Biochemist: The target is amicyanin, with this sequence: MSISDFKFNPATLTVPVGTTVTWTNKDGEPHIIAAKDGSFHSPGMDTNATYSFTFTTAGSYDYICSIHPFMTGTVVVTK

The starting design is a 71-residue minibinder: SSSSSSEDEFYRRIMSRRSLRRSARAFRRFVNNGGEDPGMSVENVPEYVLSSLSSRQRRRYEYLKERARRS

Structural biologist: Every structure and outcome here is a computed prediction, with nothing measured in a lab.

Biochemist: The first trial is S4Q, in the binder's first helix. What happens?

Structural biologist: S4 has no steady contact with the target, and the substitution leaves predicted binding about the same. Glutamine finds no partner either, so the starting design remains our reference, the best design so far.

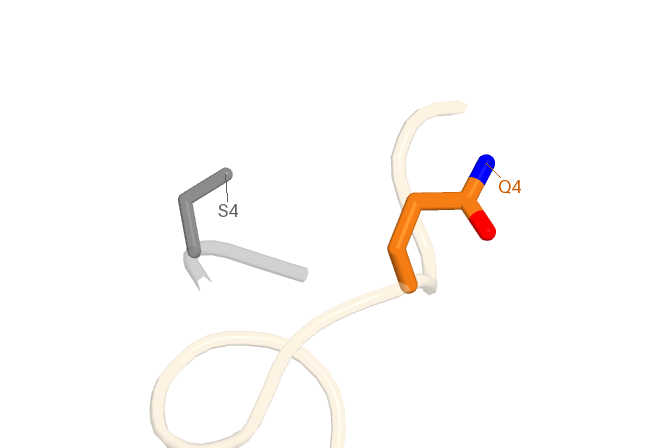
S4Q, with the old binder laid onto the new pose, the old side chain gray and the new orange; target residues, blue in close-ups, are too distant to appear. The close-ups each come from a single predicted structure, whose polar contacts are dashed; the text counts only contacts that most of the models share.

Biochemist: What about M40I/K65L?

Structural biologist: M40, in a binder loop, rests against target F6, K7 and F70, while K65 lies outside the interface. The pair scores level with the reference and is dropped. Isoleucine keeps K7 and F70 but loses F6, with small contact changes further along the loop.

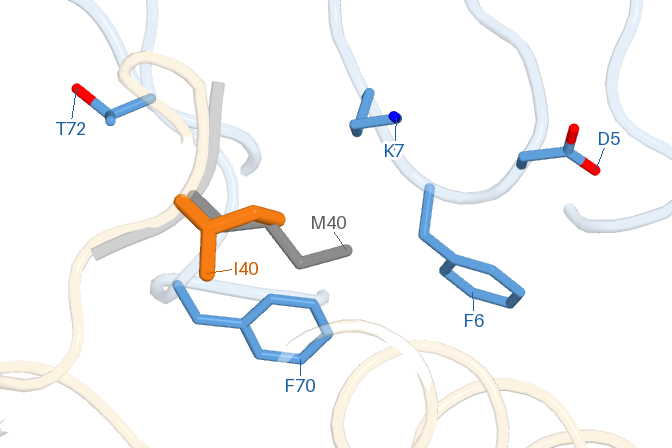
M40I beside target F6, K7 and F70.

Biochemist: And F27Y/G39A?

Structural biologist: F27, in helix 2, touches target F70, and G39 makes a backbone hydrogen bond with target T72. This is a predicted gain, and both substitutions enter the reference. Those contacts persist, alanine adds packing against target K7, and binder S41 now packs against F70. The methyl group may fill a gap and steady the loop, though tyrosine could also contribute.

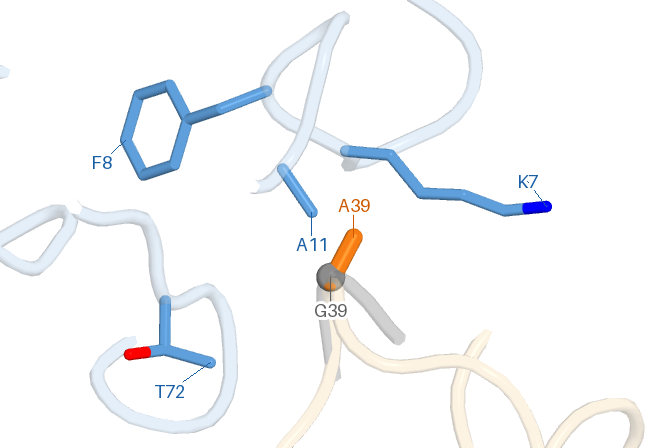
G39A among target K7, F8, A11 and T72.

Biochemist: How does D37K/E43K/N44D fare?

Structural biologist: D37 forms a salt bridge with target K7, while E43 and N44 only graze target P69 and F70. The variant scores far below the reference and cannot be placed reliably. Putting lysine opposite K7 is a plausible cause, but three charges change together.

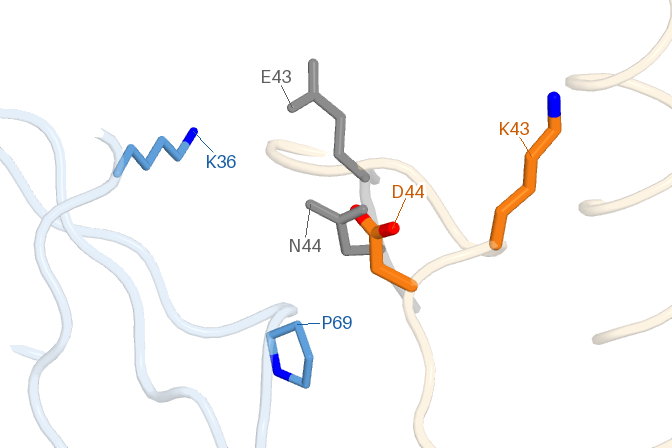
N44D and E43K with target K36 and P69.

Biochemist: What does R22L/S23W do?

Structural biologist: Both original residues lean on target F6, and R22 also pairs with target E29. The predicted loss is large, leaving no trustworthy pose. Leucine cannot make the salt bridge, and tryptophan is probably too bulky for serine's place.

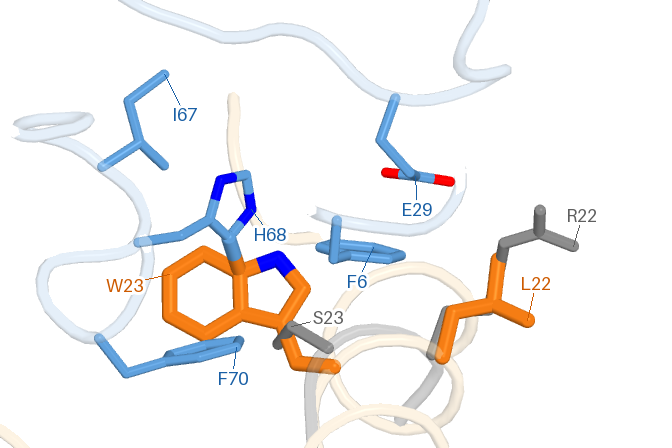
S23W and R22L with target F6, E29, H68 and F70.

Biochemist: Next is R13L/V49T.

Structural biologist: R13 touches target P30 and forms a salt bridge with D46, whereas V49 just brushes target F70. The modelled interaction gets much weaker, and the binder's position becomes uncertain. The lost charge might matter, or polar threonine might disturb the binder's own packing.

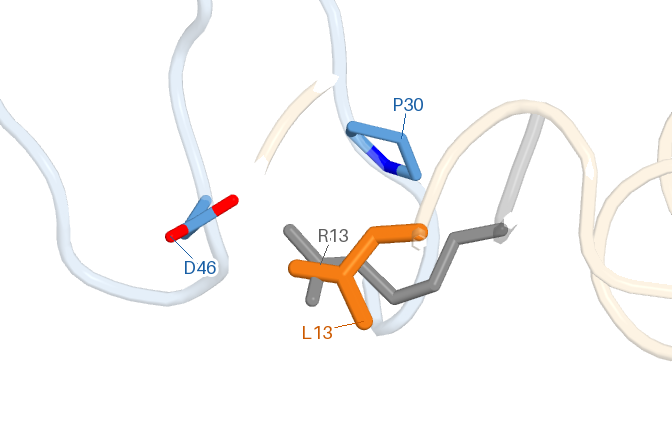
R13L near target P30 and D46.

Biochemist: And E43Q on its own?

Structural biologist: E43 sits at the fringe of target P69 and F70. Predicted binding is essentially unchanged, so the reference stays. Glutamine is just as peripheral, suggesting that this negative charge is dispensable.

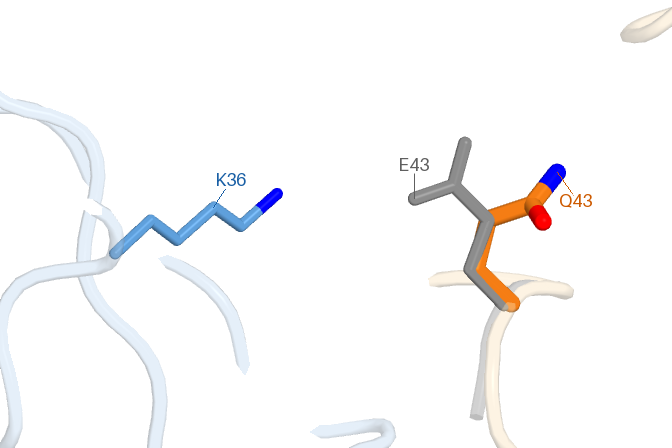
E43Q with target K36.

Biochemist: What comes of A26L/A39R?

Structural biologist: A26 contacts target F6, and A39 lies against target K7 while bonding to the T72 backbone. The pair is predicted to weaken binding greatly. Leucine adds target D5 and arginine reaches target N9 and A11, but its positive charge lands beside K7. Binder R29 also loses its salt bridge to D5. Repulsion and crowding may outweigh the added contacts.

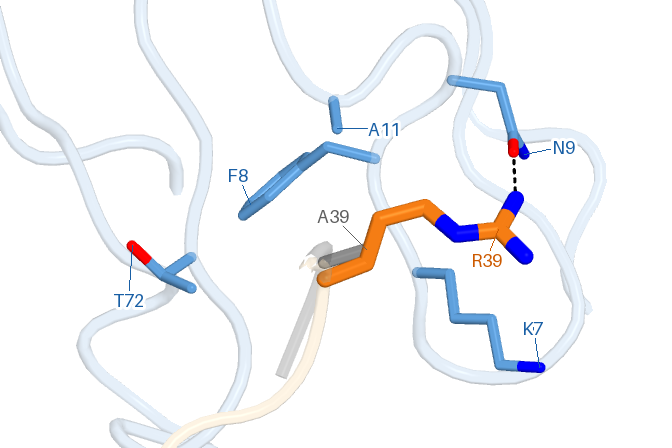
A39R among target K7, N9, A11 and T72.

Biochemist: How about S19K?

Structural biologist: S19, in helix 2, hydrogen-bonds to target E29. This substitution alone brings a large predicted loss. Lysine forms a salt bridge with E29, and binder R13 loses contact with target P30, which hardly explains such a drop. Perhaps the site suits only a short side chain.

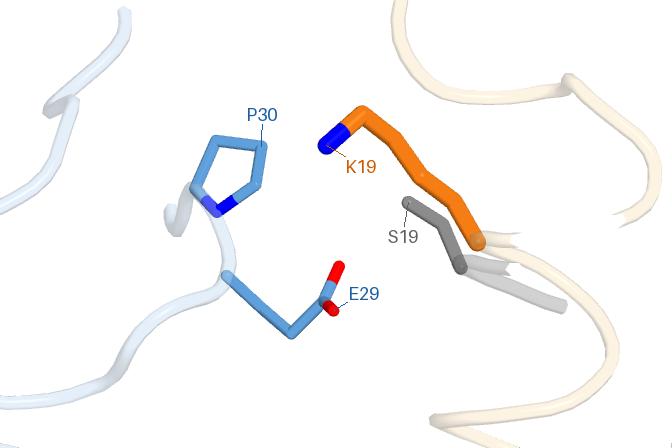
S19K beside target E29 and P30.

Biochemist: What happens with D37Q/S41M?

Structural biologist: D37 pairs with target K7, and S41 bonds backbone to backbone with target F70 while touching F70 and T72. The design scores well below the reference, without a dependable pose. Losing the charge or crowding the closely held loop could be responsible.

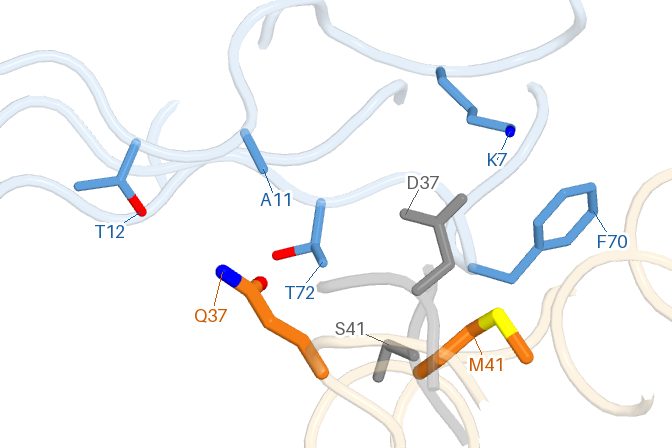
S41M and D37Q, with the variant laid onto the earlier design's pose, near target K7, F70 and T72.

Biochemist: And F10G?

Structural biologist: F10, in helix 1, covers target P30, I32, G44 and I67. There is little predicted change, and the reference is kept. Glycine makes no lasting contact and binder R13 releases target P30 and D46, but binder D8 picks up target I32, H41 and S66. The helix seems to compensate by settling differently.

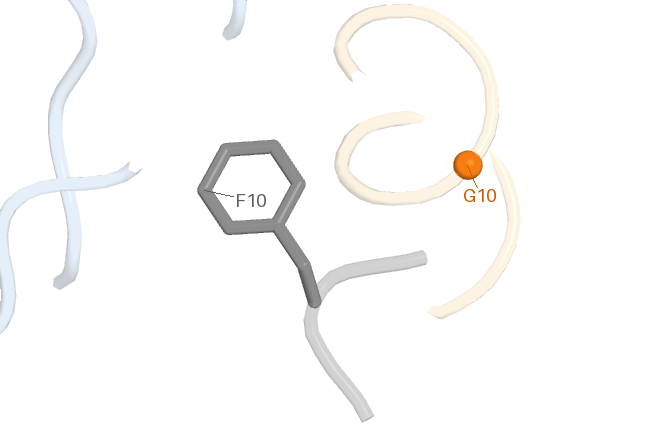
F10G, with the old binder laid onto the new pose and no target residue near enough to draw.

Biochemist: Where does S4Q/S23A/R67K land?

Structural biologist: Of these, only S23 has a steady target contact, with F6. The variant scores above the reference and replaces it, carrying all three substitutions forward. Alanine still touches F6, and the other two remain unengaged. A small nonpolar group plausibly suits that aromatic surface, and S4Q alone is neutral, but this trial does not isolate S23A.

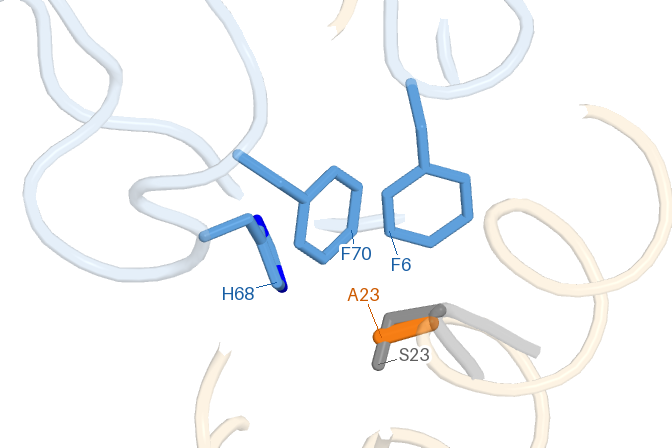
S23A with target F6, H68 and F70.

Biochemist: What about D37N/A39S?

Structural biologist: Both original residues touch target K7, with D37 supplying the salt bridge and A39 also bonding to target T72. The modelled interaction gets weaker. Serine adds a hydrogen bond to the backbone of target F8, but the salt bridge disappears and binder M40 loses K7. The missing charge is a likely contributor, as every trial replacing D37 gives a predicted loss.

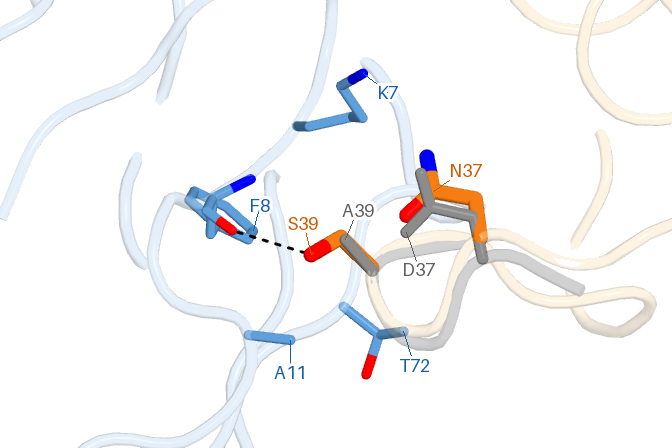
A39S and D37N near target K7, F8 and T72.

Biochemist: Then A23E/Y27F?

Structural biologist: A23 sits against target F6, and Y27 against target F70. The result is a large predicted loss. Glutamate extends to target H68 and F70, phenylalanine keeps F70, and binder S41 stops packing there. Burying a charge among aromatic rings is probably costly, although removing tyrosine's hydroxyl may matter too.

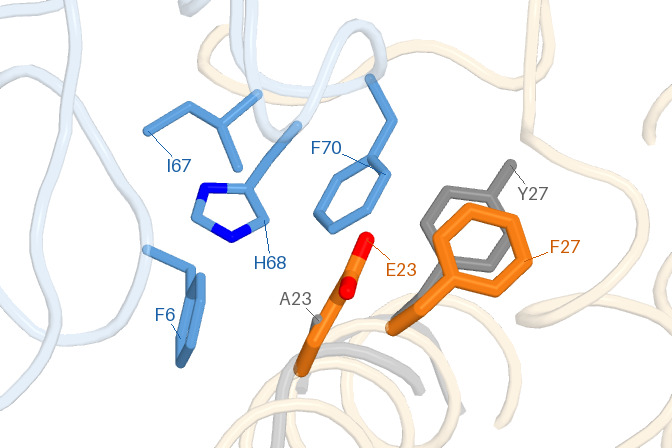
A23E and Y27F with target F6, H68 and F70.

Biochemist: What does I14R do?

Structural biologist: I14 rests on target P30 and I67. The substitution is predicted to strengthen binding and joins the reference. Arginine itself has no steady partner, and binder R13 loses its bridge to target D46. However, binder Q4 now meets target H41, while binder E7 touches target P43 and hydrogen-bonds to the G44 backbone. The benefit seems indirect, through a repositioned helix 1.

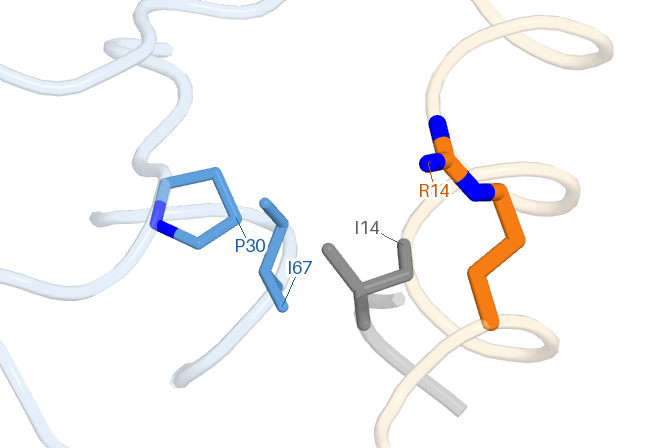
I14R with target P30 and I67.

Biochemist: How does R12L/A26R/A39K compare?

Structural biologist: In this reference, R12 bonds to the backbone of target S66 and touches I67. A26 meets target F6, and A39 target K7 and T72. The variant scores far lower. Leucine keeps I67 but loses the hydrogen bond. R26 gains a salt bridge to target D5 and K39 reaches target F8 and A11, yet both put positive charge near K7, again suggesting repulsion.

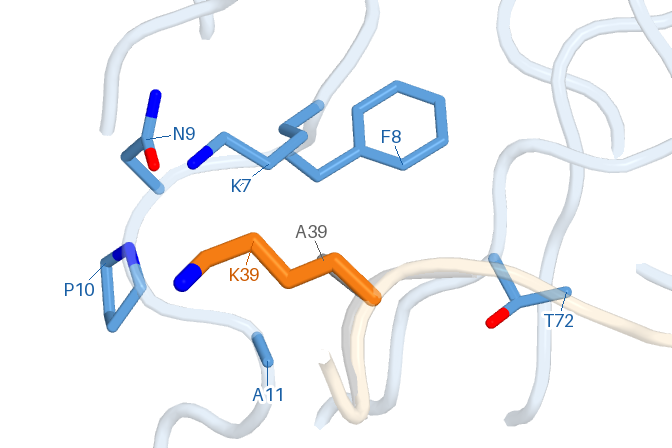
A39K among target K7, F8, A11 and T72.

Biochemist: And R22M/M40F/N44M?

Structural biologist: R22 engages target F6 and E29, M40 spans target F6, K7 and F70, and N44 skims target P69 and F70. Modelled binding becomes much weaker. M44 packs more closely there, but M22 lacks the E29 salt bridge and F40 retains only F70. Either loss could outweigh the extra packing.

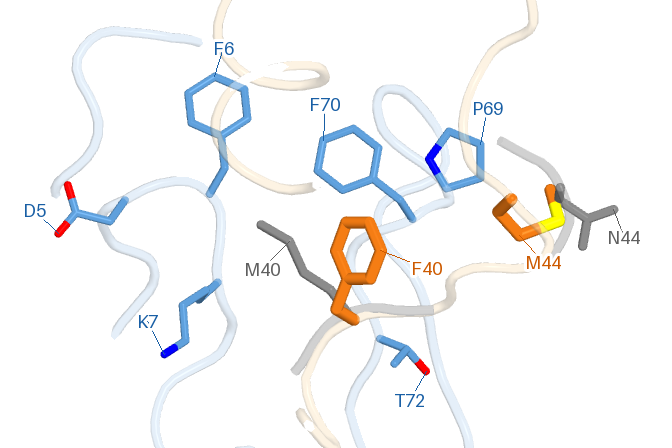
M40F and N44M with target F6, K7, P69 and F70.

Biochemist: What about R12M/R22P?

Structural biologist: R12 contacts target S66 and I67, and R22 target F6 and E29. Replacing them gives a steep predicted loss. Packing on I67 and F6 survives, but both polar links vanish, as does binder S19's bond to E29. Proline may also distort helix 2, and a new bridge from binder R14 to target D46 apparently cannot compensate.

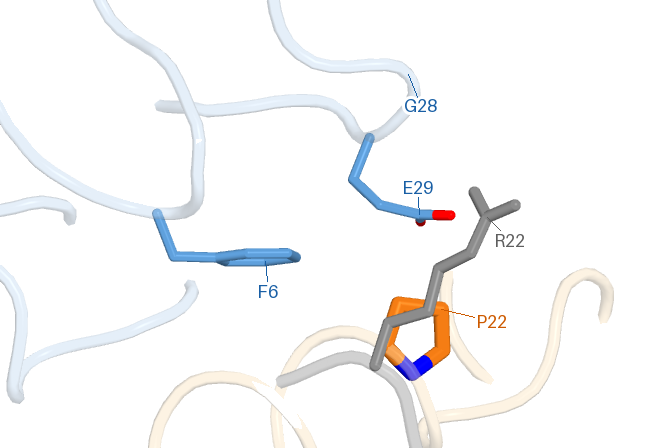
R22P beside target F6, G28 and E29.

Biochemist: Which design is best overall?

Structural biologist: It carries S4Q/I14R/S23A/F27Y/G39A/R67K, scores far above the start and has a confidently predicted interface: SSSQSSEDEFYRRRMSRRSLRRAARAYRRFVNNGGEDPAMSVENVPEYVLSSLSSRQRRRYEYLKEKARRS

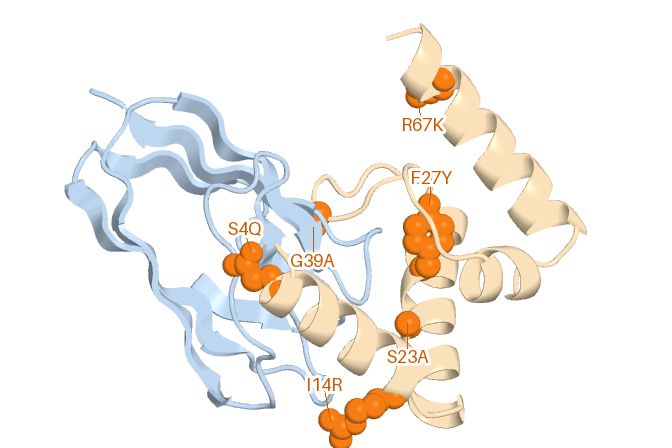
The final complex, with the target pale blue, the binder pale orange and side chains that differ from the start as orange spheres.

Biochemist: So what does amicyanin want from a binder?

Structural biologist: The predictions favor close packing over target F6 and F70, using small nonpolar side chains at binder positions 23 and 26, an aromatic at 27, and methionine at 40, where isoleucine is tolerated. They favor small residues at 39 and 41, whose backbones bond to target T72 and F70. Around that patch, binder D37 complements target K7, while a short polar S19 and a positive R22 hold target E29.

Helix 1 appears more adaptable. In the best model, binder Y11 covers target P30, I32, G44 and I67, with binder E7, D8 and R12 supplying hydrogen bonds nearby.

The predictions disfavor positive charge near target K7, lysine at binder position 19, bulk or charge at 23, and giving up the salt bridges at 22 and 37. Apart from S19K, those warnings rest on combined substitutions, so each position's share remains an inference.